# Side-chain edits in an antibody Fv modelled against a DUF1902 protein

A helical phenylalanine lay at the centre of the site studied on the target, a DUF1902 domain-containing protein from Streptosporangiaceae. It was flanked by a short, serine-bearing strand and by the loop that followed its helix.

Target sequence: MTAHRLTFKVTRSRALDTGEDVWVALAVGAPGSVSGESLAELVEEVEAVKHFCLGLPKETPVSVEYVYELPGLPQDVLTSYRRERAHLDESARAIAVRLREAGLSERDSAMLLDVPESRTDLLERSA

Starting Fv: VH: QVQLVESGPGRVKPSQTLSLTCTVSGDSISKNRRIWNWIRQPAGKELEWIGRIFANGFPQYNPSLKSRVTISVDRSKNEFSLTLNSVTAADTAVYFCGRFVPQKGIDYWGQGTLVTVSS VL: AIQMTQSPSTLSASVGDRVTITCRASQDVYKYLAWYQQKPGKAPKLLIYDADSLESGVPTRFSGSGSGTEFTLTISSLQPDDFASYYCQQYRRQVTFGRGTKVEIK

Here is the predicted structure of the unmutated complex.
Amino acid sequence: MTAHRLTFKVTRSRALDTGEDVWVALAVGAPGSVSGESLAELVEEVEAVKHFCLGLPKETPVSVEYVYELPGLPQDVLTSYRRERAHLDESARAIAVRLREAGLSERDSAMLLDVPESRTDLLERSA
Amino acid sequence: QVQLVESGPGRVKPSQTLSLTCTVSGDSISKNRRIWNWIRQPAGKELEWIGRIFANGFPQYNPSLKSRVTISVDRSKNEFSLTLNSVTAADTAVYFCGRFVPQKGIDYWGQGTLVTVSS
Amino acid sequence: AIQMTQSPSTLSASVGDRVTITCRASQDVYKYLAWYQQKPGKAPKLLIYDADSLESGVPTRFSGSGSGTEFTLTISSLQPDDFASYYCQQYRRQVTFGRGTKVEIK
């Protein structure tokens, strides 16, 4: 079982026909490019074409890595922030498990963890 | 309604450069999931893929033609073009442009333009 | 490059016949295969994509099947409008067309 990886380099650019600022993703080492007005739209477009870019069947698992290149923001600053947030989220999930085993509601658990109830990714146990 | 129209000279002398333009209407050349193709067909013969260009301007070429072929875009005119260098009589064909959608194939074709290579 | 072998090169048939055209890829193309119809002096028209998906506006007598390296186009009951040339095309890696099958009136 081979893990398939595809990297997209993501930049802000000016659309050549309209002059509007857009997000652009360029596949690294494979053909393929997409654009979007938002990062959410860009990610949807990448997910729609990732198998085509690699010449793989649609059911094949493909891990997409994004490398953001923004003027005035070094890549390691954003990476460090994301790593620290992931660590904090992992701790919150571990505590939420213990609170759930103690019989607390998600609402009370959210209050103890000082997180919004909307953070169901932290408060609910994944199967 | 999407339309593709090929244009360019109908006759080119041997050893010269063939240049064609595909004008796109009813769609934008810069839209996502659009890949723009050139295909040719000599009289009574098979379809031959020449190459394509992705929305970001990244081209791919048929290996048999790669040394002589350039495909490019002019986004201000909503057009993409084909240049084929050092032509011979073997390059005489009907040339088509086409819109490819990655999970659908070439769904719109131009009507084709005949290019004859002769003295 | 992925080679596409299409057979037969010419097929004679009568209106109402069931017609089957085959296409073989030299490498696995999964379901990244399309079929086109071309009439003399006209551009090709897309019939089938993803090996077995019917393009909008194409009559249901056309169907495609196969995956990997072996594919078929079937016309269940040939109509007068169906006398034409048919091409398969892989799009897993770059683009390669089959050599075509001419369907002629018997």
């Amino acid at each position: 079982m081979t893990a398939h990886r595809l990297t997209f380099k993501v930049t802000r650019s000016r659309a050549l026909d309209t002059g509007e600022d857009v997000w652009v993703a360029l596949a690294v080492g494979a053909p393929g490019s997409v654009s979007g007005e938002s990062l959410a739209e860009l990610v949807e477009e990448v997910e729609a074409v990732k198998h085509f870019c690699l010449g793989l069947p649609k059911e094949t698992p493909v891990s997409v890595e994004y490398v953001y290149e923004l003027p005035g923001l070094p890549q390691d600053v954003l990476t460090s922030y994301r790593r620290e947030r992931a660590h904090l989220d992992e701790s919150a999930r571990a505590i939420a498990v213990r609170l759930r085993e103690a019989g607390l509601s998600e609402r009370d658990s959210a209050m103890l963890l000082d997180v919004p109830e909307s953070r169901t990714d932290l408060l609910e146990r994944s199967a | 309604q999407v339309q593709l129209v090929e244009s360019g000279p109908g006759r080119v002398k041997p050893s010269q450069t063939l240049s064609l333009t595909c004008t796109v209407s009813g769609d934008s050349i810069s839209k996502n999931r659009r890949i723009w193709n050139w295909i040719r067909q000599p009289a009574g013969k098979e379809l031959e893929w020449i190459g394509r260009i992705f929305a970001n301007g990244f081209p791919q070429y048929n290996p048999s033609l790669k040394s002589r072929v350039t495909i490019s875009v002019d986004r201000s005119k909503n057009e993409f073009s084909l240049t084929l260098n050092s032509v011979t009589a073997a390059d005489t064909a009907v040339y088509f442009c086409g819109r490819f959608v990655p999970q659908k194939g070439i769904d719109y074709w131009g009507q084709g333009t005949l290019v004859t290579v002769s003295s | 490059a992925i080679q596409m072998t299409q057979s037969p090169s010419t097929l004679s048939a009568s209106v109402g016949d069931r017609v089957t055209i085959t296409c073989r890829a030299s490498q696995d193309v999964y379901k990244y295969l399309a079929w086109y119809q071309q009439k003399p002096g006209k551009a090709p028209k897309l019939l089938i994509y993803d090996a077995d998906s019917l393009e909008s506006g194409v009559p249901t007598r056309f169907s495609g099947s196969g995956s990997g390296t072996e594919f078929t186009l079937t016309i269940s009951s040939l109509q007068p409008d169906d006398f034409a040339s048919y091409y398969c095309q892989q799009y897993r890696r770059q683009v390669t067309f089959g050599r075509g099958t001419k369907v002629e009136i018997k």

All structures and outcomes reported here were computed, and remain plausible predictions untested by experiment. Binder residues carry the prefix VH or VL and are numbered sequentially along each chain, while unprefixed residues belong to the target.

In the starting complex, VH I35, VH F100 and VH P102 gathered around the central phenylalanine, F52, and VH R33 formed a salt bridge with E45 on the same helix. CDR-H1 and CDR-H2 met the stretch from P31 to S35, and the light chain covered the loop from G55 to K58. Each candidate was made from the running best and compared with it.

## VH A55->G

With VH A55->G, computed binding was essentially unchanged. The CDR-H2 alanine had only grazed S33, and glycine made no stable contact, while VL R93 gained a hydrogen bond to the L54 backbone. The methyl group appeared to contribute little, and the starting design remained the running best.

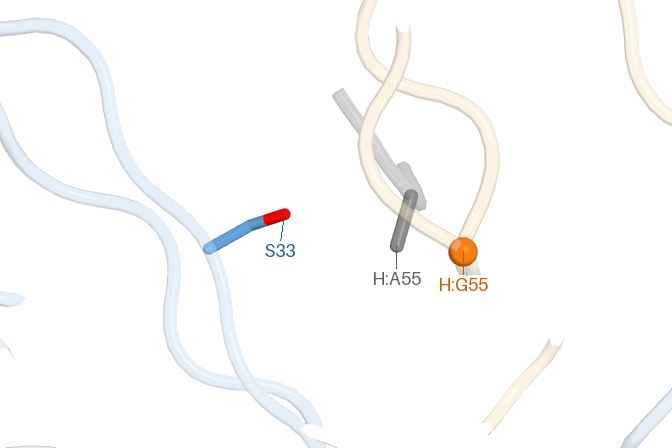
VH A55->G beside S33, with the old side chain in gray, the new in orange and the target in blue. Each close-up shows one of several predicted models, with close polar atoms joined by dashes; the text goes by what most predictions agree on, which may be fewer bonds.

## VH N32->T

VH N32->T left computed binding about level and was not retained. In CDR-H1, the asparagine had rested against V34, S35 and E45 and hydrogen-bonded to the S35 backbone. Threonine touched only E45 and bonded to it instead, suggesting that one small polar group could stand in for another.

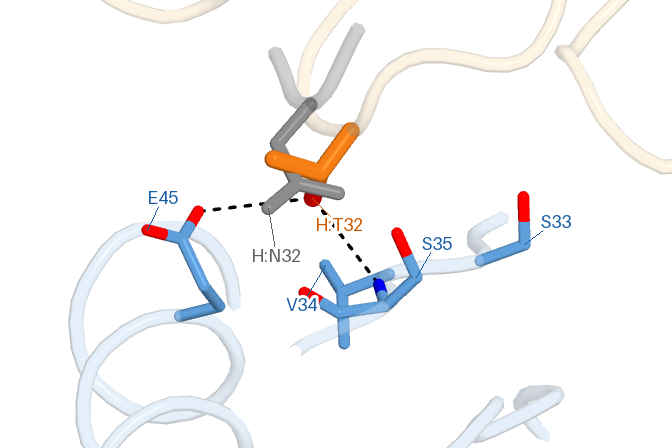
VH N32->T with target S33, V34, S35 and E45.

## VH F54->V + VH F58->L + VL R92->E

Computed binding went down with VH F54->V + VH F58->L + VL R92->E, and the candidate was discarded. Previously, VH F54 had covered P31 and G32, VH F58 had brushed P31, and VL R92 had hydrogen-bonded to the G55 backbone. The candidate could not be placed reliably on the target. Lost aromatic surface or the charge reversal may have been responsible, but their effects could not be separated.

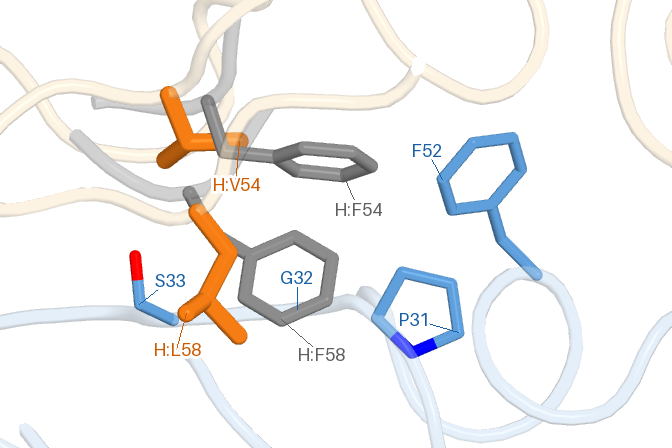
VH F54->V + VH F58->L, laid onto the earlier design's pose, with target P31, G32, S33 and F52.

## VH N56->E

After VH N56->E, computed binding went up. The CDR-H2 asparagine had lain against L26 and S33. Glutamate reached V24 and ran along S33 to S35, hydrogen-bonding to both serines and to the S35 backbone, and VH S30 gained a bond to D17. A longer side chain ending in a carboxylate probably suited the strand's hydroxyl and amide donors. This candidate became the running best.

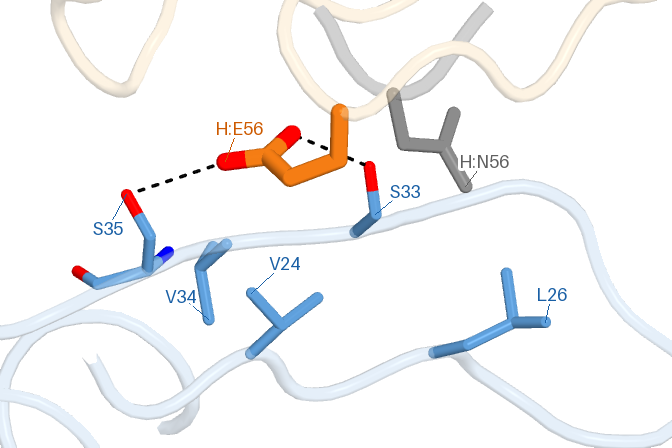
VH N56->E with target V24, L26 and S33 to S35.

## VH R52->L

VH R52->L sent computed binding down, so arginine was kept. This CDR-H2 residue had made only marginal contact with P31 and F52, and leucine made none that persisted. These contacts did not explain the loss, although the arginine may have supported neighbouring binder side chains.

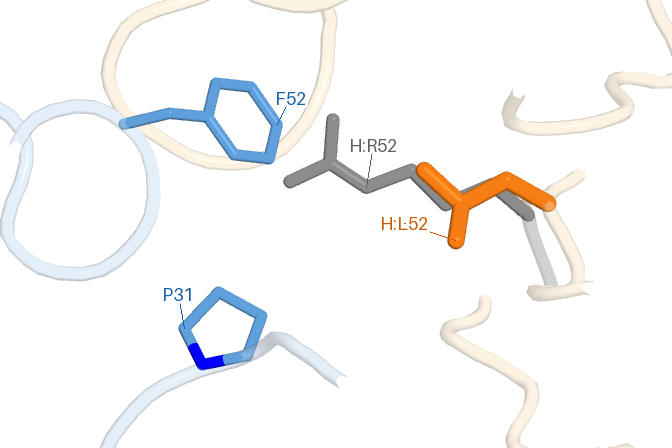
VH R52->L with target P31 and F52.

## VH F58->L

Computed binding held steady with VH F58->L, which was not carried forward. In the running best, this CDR-H2 ring had leaned on L26 and S33, whereas leucine had no lasting contact. VH E56 also lost part of its hold on the strand, while VH F54 gained contact with F52. The ring therefore seemed dispensable.

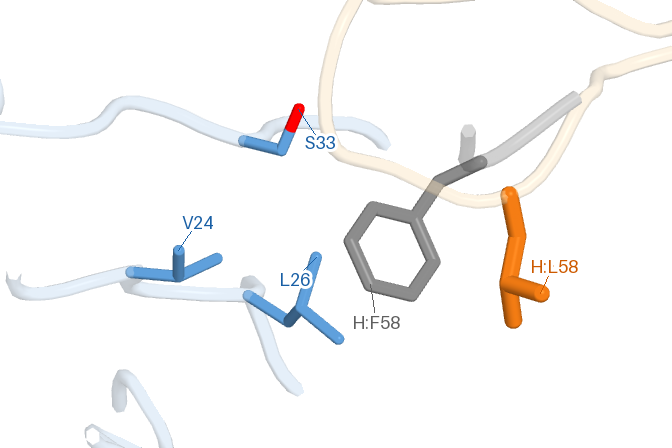
VH F58->L with target V24, L26 and S33.

## VH Q103->Y + VL Y32->R + VL Y91->V

For VH Q103->Y + VL Y32->R + VL Y91->V, computed binding went down sharply, and the running best stood. VH Q103 had touched K58, VL Y32 had lain across G55 and L56 with a bond to the L56 backbone, and VL Y91 had skimmed F52. No dependable binding geometry emerged for the candidate. Replacing a ring with a positive charge near K58 was one possible cause, but no edit was tested alone.

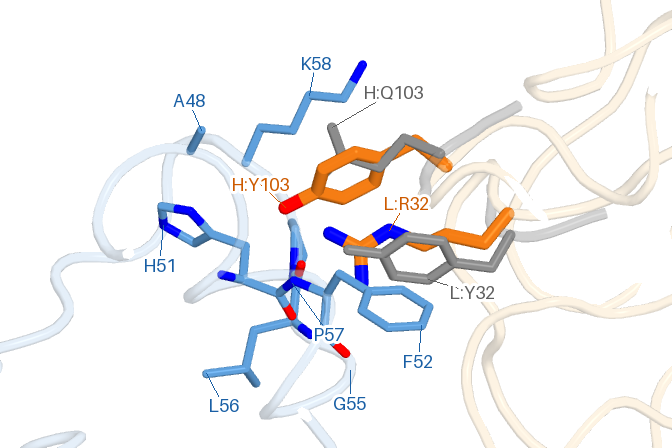
VH Q103->Y + VL Y32->R, laid onto the earlier design's pose, with target A48, H51, F52 and G55 to K58.

## VH N32->W + VH F58->S + VL Y32->Q

The combination VH N32->W + VH F58->S + VL Y32->Q drove computed binding far down and was dropped. It replaced VH N32, which had bonded to the S35 backbone, along with the rings that had met L26 and S33 (VH F58) and G55 and L56 (VL Y32). The new arrangement was too uncertain to assign contacts. Crowding by tryptophan and the loss of aromatic packing could both have contributed.

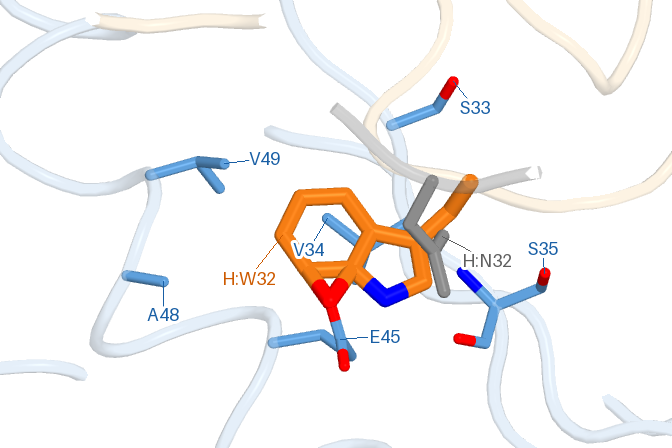
VH N32->W with target S33 to S35, E45, A48 and V49.

## VH R33->Y

Computed binding went down with VH R33->Y, and the edit was set aside. The CDR-H1 arginine had paired with E45 and touched A48. Tyrosine spread over G32 to V34, V49, F52 and C53, but the salt bridge disappeared and VH E56 lost contacts with V24, V34 and S35. Broader packing apparently failed to repay the lost charge pair and the disturbance along the strand.

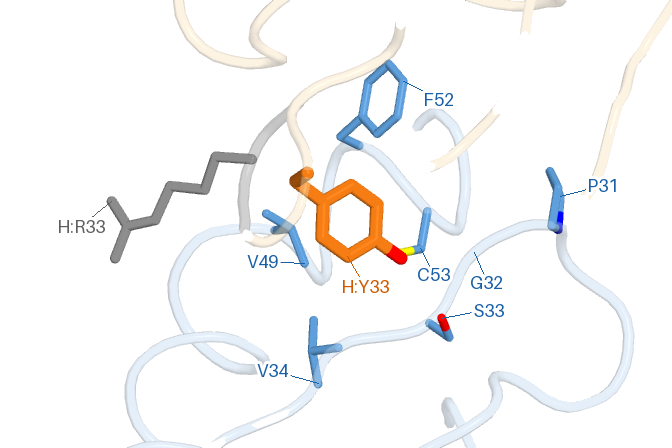
VH R33->Y with target P31 to V34, V49, F52 and C53.

## VH F54->W

With VH F54->W, computed binding went up, giving a new running best. The CDR-H2 phenylalanine had by then contacted only G32, whereas tryptophan spanned P31, G32, S33 and F52. VL Y32 also reached F52, although VH E56 lost packing and a backbone bond at S35, and VH S30 its bond to D17. Because glycine leaves the backbone exposed, the surface at G32 plausibly suited a broad, flat indole that could extend to the helix.

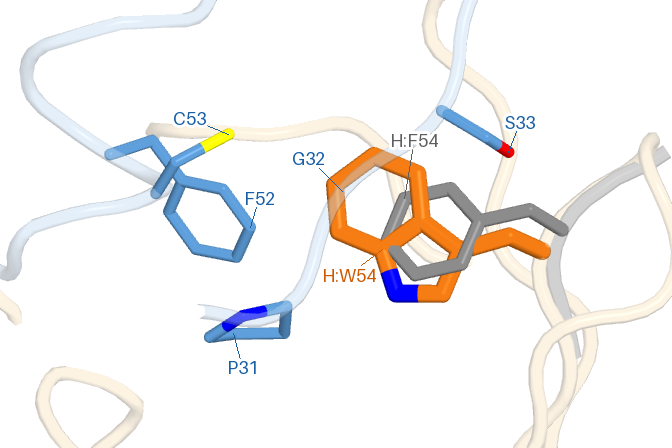
VH F54->W with target P31 to S33, F52 and C53.

## VH N32->L

VH N32->L brought computed binding steeply down and was rejected. Asparagine had sat against V34 and E45 while bonding to the S35 backbone, but leucine scarcely reached S35 and E45. Leucine is similar in size yet its side chain cannot form hydrogen bonds, so this result, together with the tolerated threonine, pointed to a need for polarity.

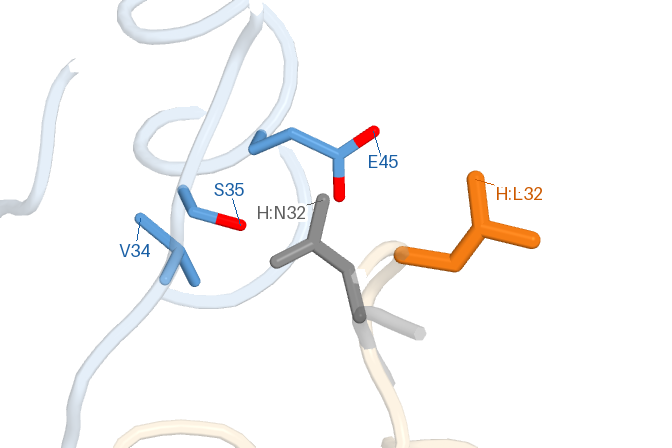
VH N32->L with target V34, S35 and E45.

## VH N32->Y

Following VH N32->Y, computed binding went down, and asparagine stayed. Tyrosine lay along V24 and S33 to S35, but lacked the S35 backbone bond and the E45 contact. Nearby packing shifted too, with VH R33 gaining V34 and V49. Added surface again seemed a poor substitute for a well-placed polar interaction.

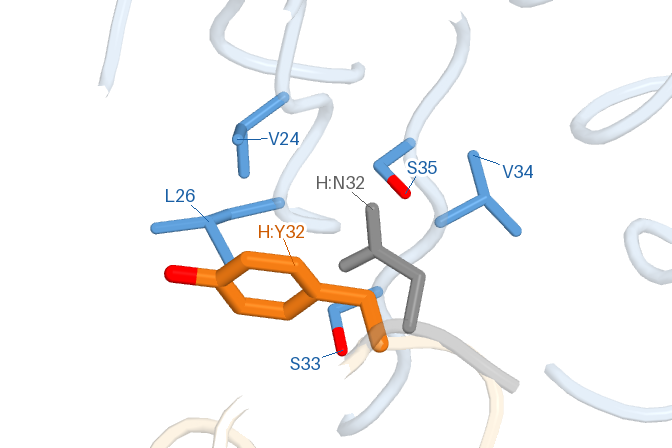
VH N32->Y, with the old binder laid onto the new pose, beside target V24, L26 and S33 to S35.

## VH F58->T + VH P102->V + VH Q103->Y

Computed binding went up with VH F58->T + VH P102->V + VH Q103->Y, and all three edits entered the running best. VH position 58 had no persistent contact before or after, and in CDR-H3 valine met F52 as proline had. Whereas VH Q103 had touched only K58, tyrosine also lay against V49, H51 and F52 and hydrogen-bonded to the backbone of A48, H51 and F52. Elsewhere, VH E56 lost a bond to S33 and VL Y32 one to H51. The tyrosine's engagement of the helix end was the most visible change, but the gain could not be assigned to it alone.

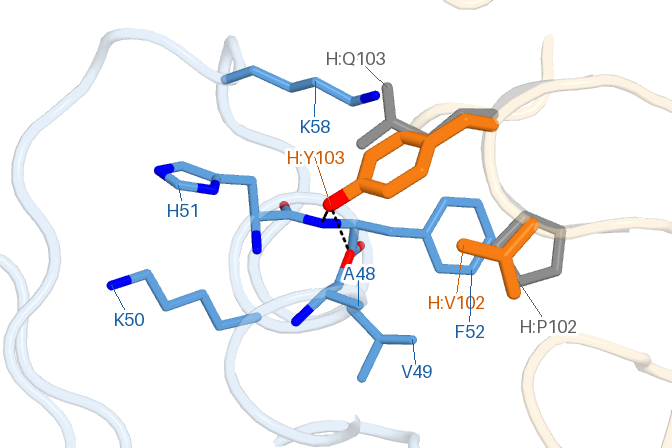
VH Q103->Y + VH P102->V with target A48 to F52 and K58.

## VH Q60->E + VH Y103->G + VL R93->G

VH Q60->E + VH Y103->G + VL R93->G made no appreciable difference to computed binding, and the running best was kept. VH E60 preserved the contact with P31, and VL G93 gave up only a glancing touch on L54. VH G103 lost all of the tyrosine's contacts, while VL Y32 gained contact with F52 and a bond to the H51 backbone, and VH R33 reached A48. Either these shifts and the accompanying edits compensated, or the tyrosine mattered less than its contacts implied.

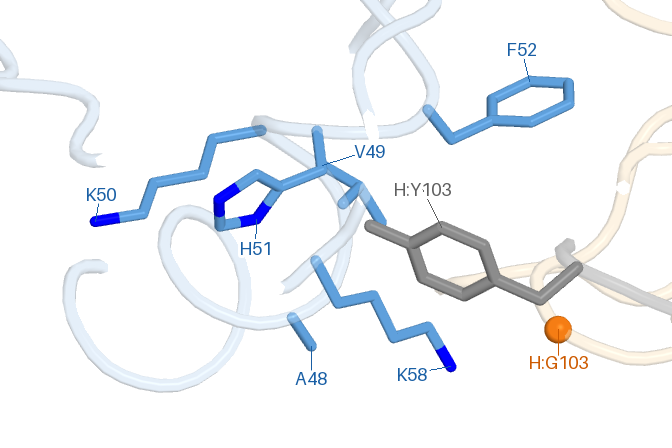
VH Y103->G with target A48 to F52 and K58.

## VL Y32->F

Computed binding stayed much the same with VL Y32->F, and tyrosine was retained. In CDR-L1, phenylalanine still covered G55 and L56 but lacked the hydrogen bond to the L56 backbone. The ring thus appeared to matter more than its hydroxyl.

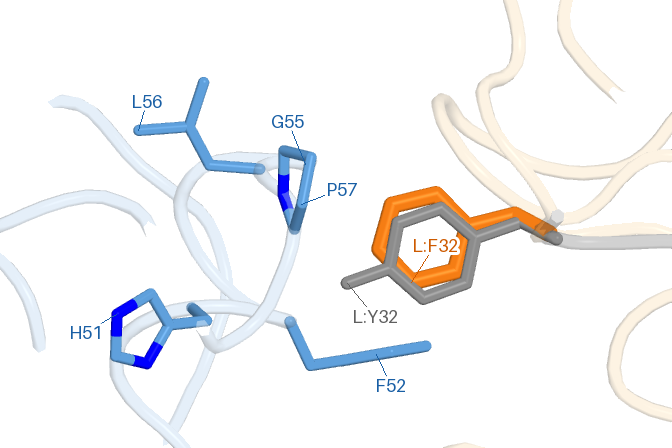
VL Y32->F with target H51, F52 and G55 to P57.

## The final design and the preferences of the site

The best design overall carried VH F54->W + VH N56->E + VH F58->T + VH P102->V + VH Q103->Y, with VL unchanged. Its computed binding was far above that of the starting Fv, and its interface was predicted with confidence.

Final Fv: VH: QVQLVESGPGRVKPSQTLSLTCTVSGDSISKNRRIWNWIRQPAGKELEWIGRIWAEGTPQYNPSLKSRVTISVDRSKNEFSLTLNSVTAADTAVYFCGRFVVYKGIDYWGQGTLVTVSS VL: AIQMTQSPSTLSASVGDRVTITCRASQDVYKYLAWYQQKPGKAPKLLIYDADSLESGVPTRFSGSGSGTEFTLTISSLQPDDFASYYCQQYRRQVTFGRGTKVEIK

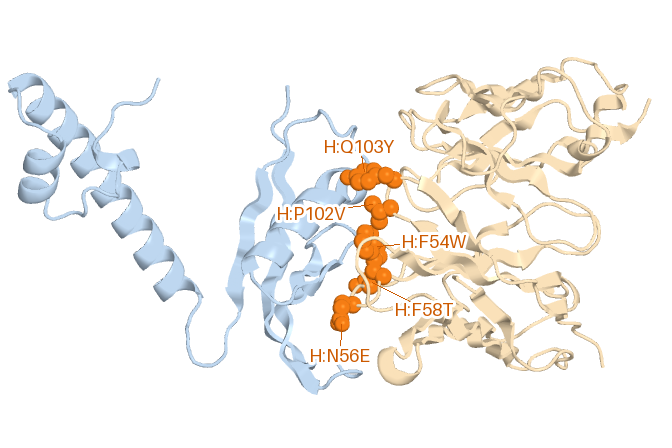
The whole final complex, with the target in pale blue, the binder in pale orange and the side chains that differ from the start as orange spheres.

The predictions favored a hydrophobic enclosure of F52, formed by VH I35, VH W54, VH F100, VH V102 and VH Y103. The large ring at VH 54 had direct support from a single edit, whereas valine and tyrosine were supported only as part of a group. Beside the strand and E45, the predictions favored polar chemistry: a small hydrogen-bonding residue at VH 32, arginine at VH 33 and glutamate at VH 56, although that glutamate ultimately kept only its V24 contact and a bond from its backbone to S33. Over G55 and L56, either tyrosine or phenylalanine served at VL 32, and VH 55 and VH 58 tolerated smaller side chains.

The changes to avoid, on these predictions, were nonpolar or bulky residues at VH 32, trading the E45 salt bridge for packing, and leucine in place of VH R52. Combinations that shrank VH 54 while reversing the charge at VL 92, or that removed the ring at VL 32, were also disfavored, though less could be concluded about their individual edits.